The target is phytanoyl-CoA dioxygenase from Pseudonocardia.

Target sequence: MTTLDTDGYVVLDGLLDADLLDAVRAAMADALDRDGPRGPGGTLHVDDLRGPAVEAVWTAPRLVAAVEHVLGPDPVRGALHVRAPQPGFGAQALHADFAGPPPPEPQVAVAIVALVDVAEDGGATRLVPGTHRWRRTAPGDTVDRTWPGEVRVALSAGSAVVLDGHLWHSGTRNRSDRRRDALQVTFRRRG

Starting minibinder sequence: MISRRFALWFQVNVLGGIRKRLLRIQDEYAGEDEEDRRMYRFYSRLLERVKAFVVRFFERYLDR

Modelled complex:
Amino acid sequence: MTTLDTDGYVVLDGLLDADLLDAVRAAMADALDRDGPRGPGGTLHVDDLRGPAVEAVWTAPRLVAAVEHVLGPDPVRGALHVRAPQPGFGAQALHADFAGPPPPEPQVAVAIVALVDVAEDGGATRLVPGTHRWRRTAPGDTVDRTWPGEVRVALSAGSAVVLDGHLWHSGTRNRSDRRRDALQVTFRRRG
Amino acid sequence: MISRRFALWFQVNVLGGIRKRLLRIQDEYAGEDEEDRRMYRFYSRLLERVKAFVVRFFERYLDR
């Protein structure tokens, strides 16, 4: 939790145990079979995962504790979906999960939960530690541009990084040979 | 006039939602061919317009 205060993020190793990880992967596969992927191809988005595994993710004790540390008690559930860049895709500009300069109180927290092993060059989330306190919008011209002080967060399957949503972060281009499947789980401050 | 509480709610839930949707649409055009690059740039311009709107519209409702 100290890392959340100072750096704006924390890594939760093994957030999903093996059974829950498998169940989330199955829910993803079911959603893909039901609805197909969205968009023209390179970064797949999978919505509307269903079943008890989804509830288990929302209520995972270590996730809830980290989110409550950022947002205070009883945070509101936002979205839960898969974002899965294929090789060669996934680059984004740095951004915060708040439109405009954020207020002092954190308004959003997001967890990126790896469903596969994600190496630093495999489309890992990047972030700029400490920027969650700056109350400034992120620079826009940063696609595929290394930003001073950025960190790329490698994750083993089932592990997560939890971000204060005001932190400057983005996906990065997946330079591995495999799709980078990860959940994005968003909470909002109860307000 | 808009109360500060409503302005913050609107910014998080409505403007934040629009911005997230634009980012997500843009994410589908992150390939390297010319059509993807053109669409990515188009959505980058829309996102800059949203940022400018948020700054101007809510400046008076946010603390210094």

All structures and changes in binding described here are computed, not measured.

What happens when the binder takes R to I at position 19, Y to F at 29 and A to V at 30?

Result: Predicted binding is weaker. In the starting design, R19 on the first helix hydrogen-bonds to the backbone of target A96, and the backbone of loop residue A30 bonds to target R173, while Y29 has no steady partner. Isoleucine cannot make arginine's side-chain bond, but the variant has no reliable placement, so the cause is unclear.

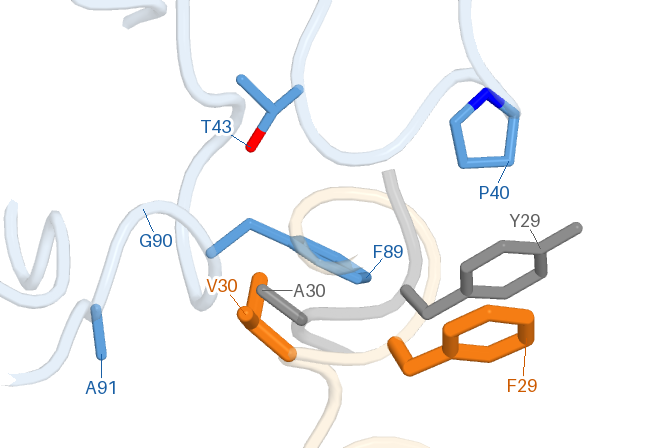
Binder A to V at 30 and Y to F at 29 near target T43, F89 and G90, with old side chains gray, new ones orange and target residues blue. The close-ups each come from a single predicted structure, whose polar contacts are dashed; the discussion ignores those that don't recur across predictions.

What about R to A at position 19, Y to R at 40 and V to L at 54?

Result: These replacements are predicted to diminish binding. On the binder's second helix, Y40 originally rests against target V143, and V54 against target A99 and G100. The variant gives up both the aromatic ring and R19's bonding group. Its position on the target is uncertain, and no single replacement can be blamed.

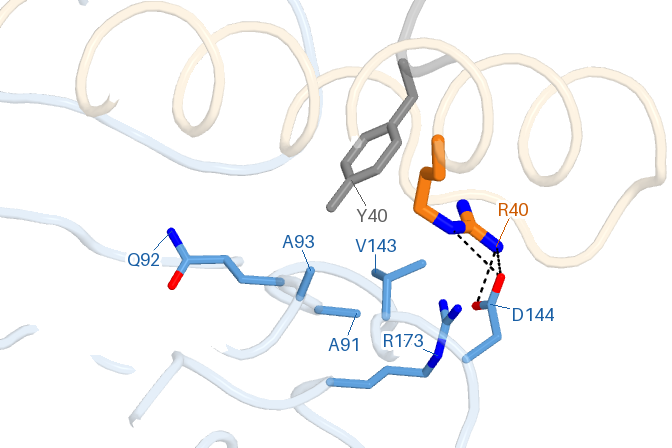
Binder Y to R at 40 near target Q92, V143 and R173.

How does R to S at position 24 fare?

Result: This is predicted to be harmful. Binder R24, on the first helix, lies against target H45 and forms a salt bridge with target D47. The model cannot place the variant reliably, but serine is short and uncharged, so losing those contacts probably outweighs any relief from repulsion by nearby target R38.

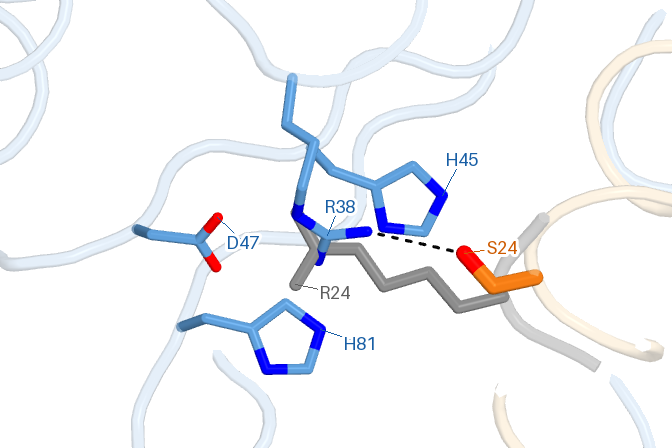
Binder R to S at 24 near target R38, H45 and D47.

What follows from E to Q at position 28, E to D at 32 and L to P at 62?

Result: Predicted binding weakens, and no dependable bound arrangement emerges. Beforehand, binder E28 touches target G39, E32 lies against target R173, and L62 only grazes target P101. Proline may disturb the end of the second helix, though its effect cannot be separated from the others. The starting design remains the best so far.

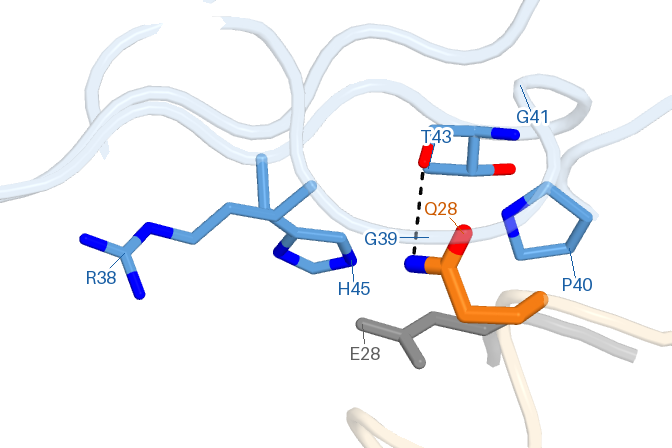
Binder E to Q at 28 near target R38, G39 and P40.

What does K to Q at position 51 do?

Result: Predicted binding is much stronger. On the binder's second helix, lysine touches target T137, whereas glutamine settles against target A99. Binder V12 gains contact with target V108, while V54 and V55 lose their contacts with target A99 to P101. These shifts hardly explain so large a gain; removing a positive charge near the target loop bearing R135 and R136 may matter more. Q51 is carried forward.

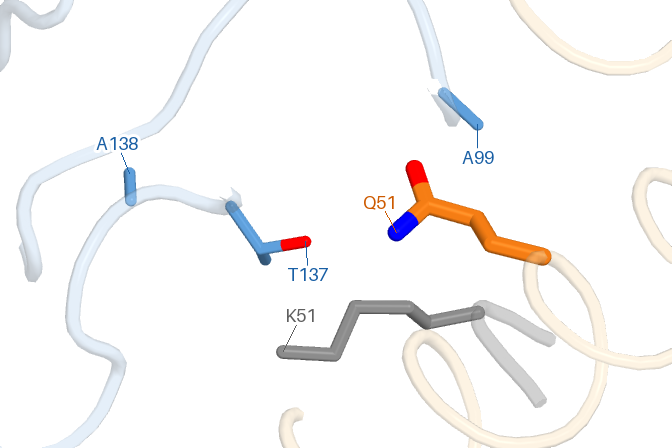
Binder K to Q at 51 near target A99 and T137.

How does the binder respond to R to Y at position 19, E to Y at 28 and A to S at 30?

Result: The combination is predicted to boost binding. Binder R19, which by now contacts target D97 and F98, gives way to a tyrosine that lies against F98 and A99 and bonds to the A96 backbone. Where E28 touches only target P40, Y28 spreads across R38, G39, P40 and H45. Binder S30 keeps the backbone bond to target R173 and adds hydrogen bonds to T43 and G90.

Broad rings and a small hydroxyl seem to suit these loop-rich surfaces, although their separate contributions are unknown. All three replacements are kept.

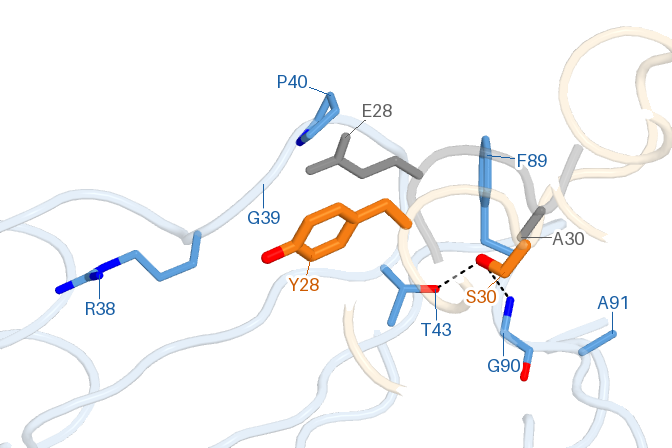
Binder A to S at 30 and E to Y at 28 near target R38, P40, T43 and G90.

What about Q to I at position 51?

Result: Predicted binding is about the same. In the best design so far, binder Q51 hydrogen-bonds to the backbone of target G100; isoleucine instead touches target T137. That bond therefore looks dispensable, which fits the idea that shedding lysine's charge is what counts here. Q51 stays.

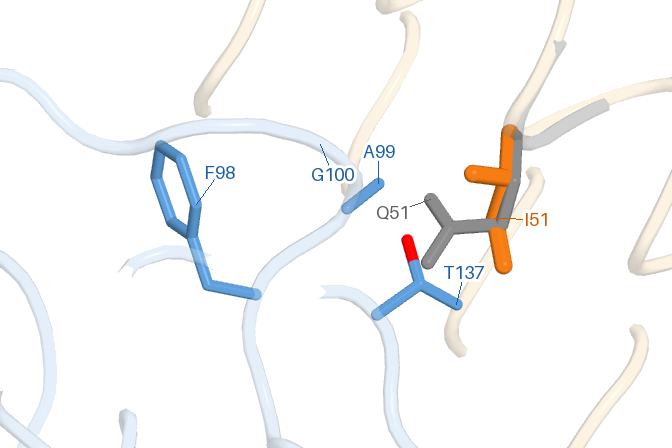
Binder Q to I at 51 near target A99, G100 and T137.

What comes of V to L at position 12, L to I at 23 and V to A at 54?

Result: Together they are predicted to be harmless, but bring no gain. Binder L12 retains valine's contact with target F98 and also reaches Q107. I23 meets target H95 just as leucine does, and A54 keeps target A99 but loses G100. These sites appear to tolerate modest changes in nonpolar size. The replacements are not adopted.

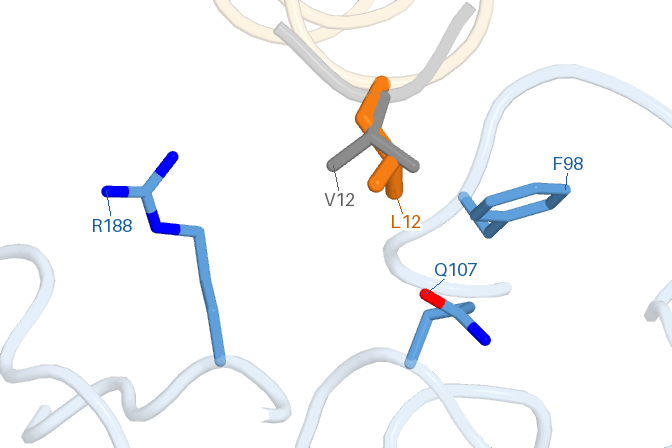
Binder V to L at 12 near target F98 and Q107.

What is the effect of Y to M at position 19, D to H at 27 and S to W at 30?

Result: Predicted binding is far weaker, with no trustworthy placement of the binder. In the best design so far, binder D27 forms a salt bridge with target R83 and hydrogen-bonds to H45 and Q92. Histidine lacks that negative charge, tryptophan may be too bulky for serine's spot beside target G90, and methionine removes the ring lying on target F98. Any of these could contribute.

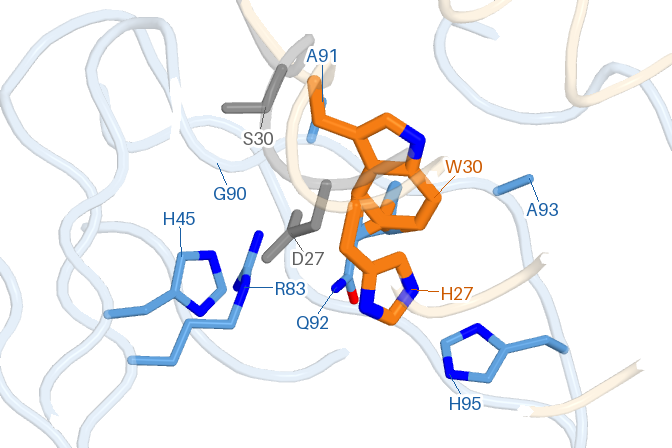
Binder S to W at 30 and D to H at 27 near target H45, R83, G90 and Q92.

How do N to Y at position 13, Y to W at 40 and V to I at 55 fare?

Result: They are predicted to diminish binding sharply. Binder Y13 makes fuller contact with target R188 than asparagine does, but I55 only brushes target P101, where valine sits snugly. W40 still touches target Q92 and V143, yet loses tyrosine's hydrogen bond to the A93 backbone. Binder Y19 also loses its hold on target A96 and F98, suggesting that the added bulk disturbs the wider fit.

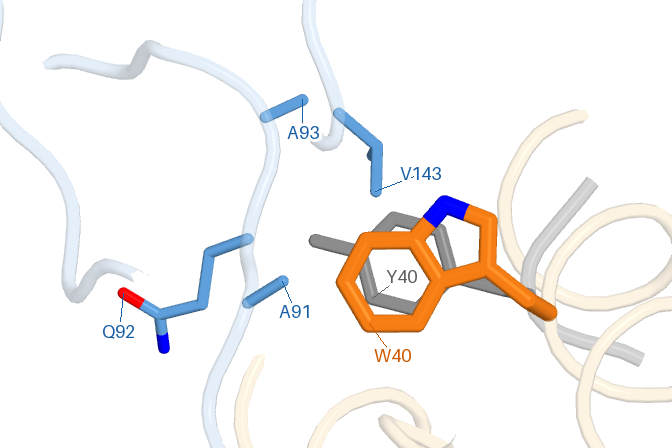
Binder Y to W at 40 near target Q92, A93 and V143.

What happens with K to M at position 20, V to A at 54 and V to F at 55?

Result: Predicted binding is stronger. Binder M20 touches target D97, whereas lysine has no steady partner, and A54 keeps only the contact with target A99. Valine at 55 reaches just target P101, but phenylalanine spans G100, P101, R135, R136 and T137. Binder Q51 also gains a bond to the backbone of target F98. A ring bridging two target loops is a plausible source of the gain, though it is not tested alone. All three are carried forward.

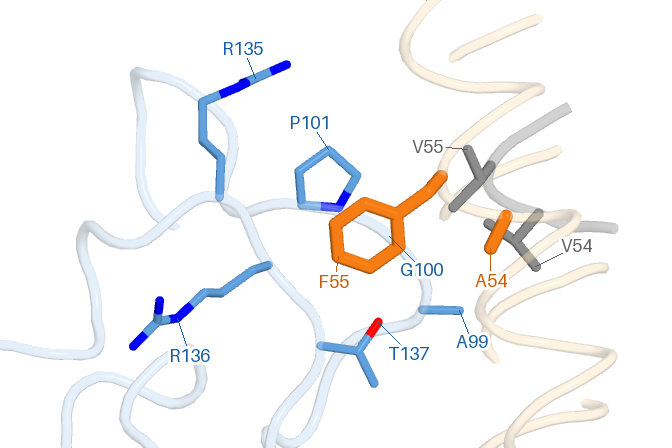
Binder V to F at 55 and V to A at 54 near target A99, P101, R135 and T137.

What does F to S at position 58 do?

Result: Predicted binding is essentially unchanged. Binder F58, late in the second helix, rests on target P101 and P103, and serine keeps only P101. Meanwhile binder L8 and V12 pick up contact with target Q107. The ring seems optional, but with no gain from removing it, F58 stays.

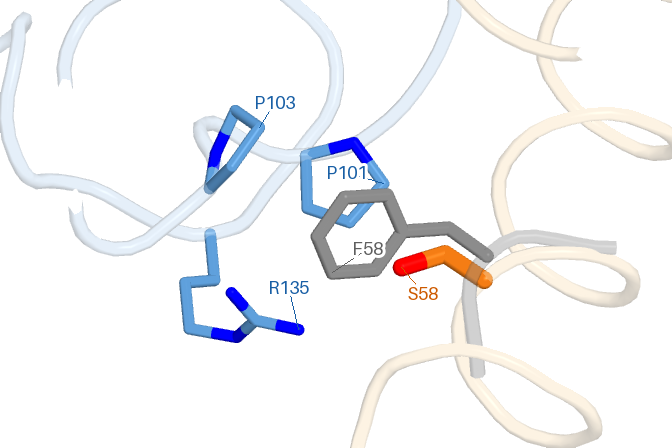
Binder F to S at 58 near target P101 and P103.

What about Y to L at position 40, F to W at 58 and D to G at 63?

Result: This variant is predicted to be very harmful. Binder L40 touches target A91 and V143 but loses Q92 and the bond to the A93 backbone. G63 gives up aspartate's salt bridge with target R135. W58 reaches target F98, while binder Q11 and V12 lose contact with it, perhaps because they are displaced. The damage could come from any of these losses.

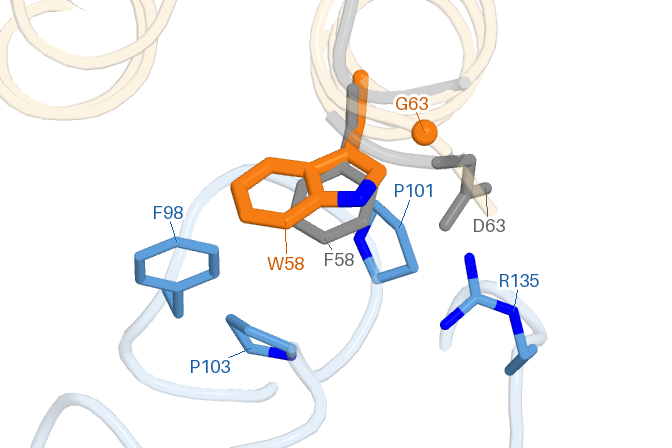
Binder F to W at 58 and D to G at 63 near target F98, P101 and R135.

How does the binder respond to D to N at position 27, S to H at 30 and E to R at 32?

Result: Binding is predicted to weaken. Binder N27 keeps its bond to target Q92 but loses H45 and the R83 salt bridge. H30 merely touches target T43, without serine's hydrogen bonds. R32 leaves target R173 for P40, G41 and F89, and binder R24 loses target H45. The new contacts apparently cannot make up for the dismantled polar network.

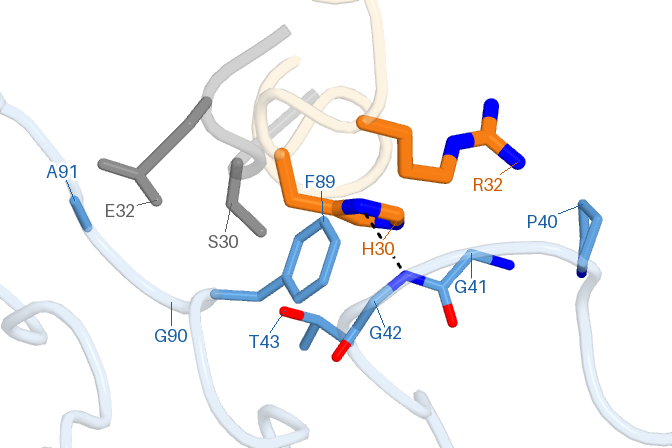
Binder S to H at 30 and E to R at 32 near target P40, T43, F89 and G90.

What is the effect of F to Y at position 58?

Result: It is predicted to be harmless, without improving binding. Both binder rings lie on target P101 and P103, and the added hydroxyl finds no bonding partner on the target. F58 is retained.

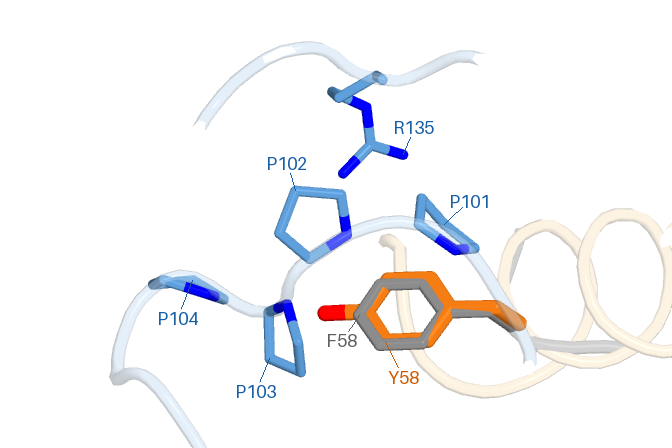
Binder F to Y at 58 near target P101 and P103.

What comes of M to A at position 20?

Result: Predicted binding holds about level. Binder A20 loses methionine's contact with target D97, so that contact probably adds little. This strengthens the case for F55 in the earlier gain, although removing K20 could also have helped. M20 stays.

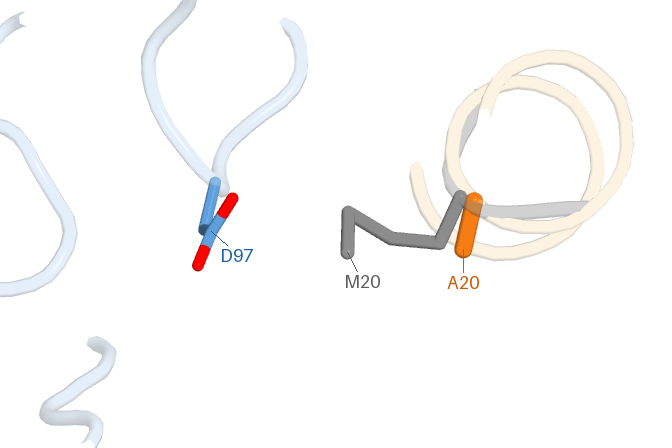
Binder M to A at 20 near target D97.

The best design overall carries Y19, M20, Y28, S30, Q51, A54 and F55, and its predicted binding is far stronger than that of the starting design.

Final sequence: MISRRFALWFQVNVLGGIYMRLLRIQDYYSGEDEEDRRMYRFYSRLLERVQAFAFRFFERYLDR

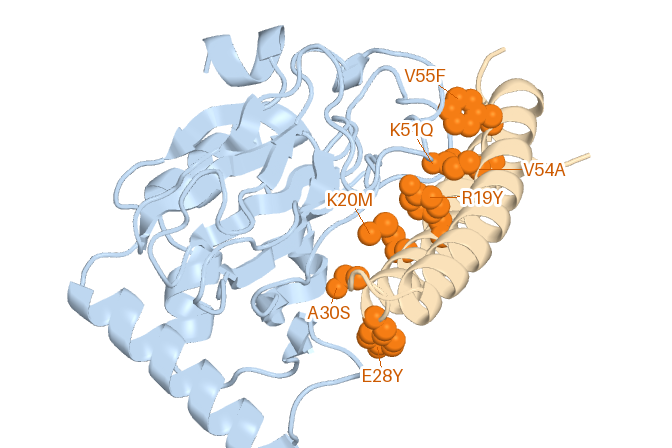
The whole final complex, with the target pale blue, the binder pale orange and side chains that differ from the start as orange spheres.

For this target, the predictions favor a polar network around the end of the binder's first helix. Binder R24 pairs with target D47, binder D27 with target R83, H45 and Q92, and a small hydroxyl at binder position 30 with target T43 and G90. At binder position 51, they favor an uncharged side chain over lysine. The evidence is most direct for positions 24 and 51, which are changed alone.

They also favor aromatic rings against the target's loops: binder Y19 on target F98 and A99, Y28 on R38 to P40, Y40 on Q92 and V143 with its bond to A93, and F55 between P101 and R135 to T137. These preferences rest on combined replacements. Binder positions 20 and 58 accept small side chains, and 12, 23 and 54 appear to tolerate modest nonpolar changes.

The predictions argue against lysine at 51 and serine at 24. Less certainly, they warn against losing the negative charge at 27 or 63, placing a bulky residue at 30, or replacing the tyrosine at 40.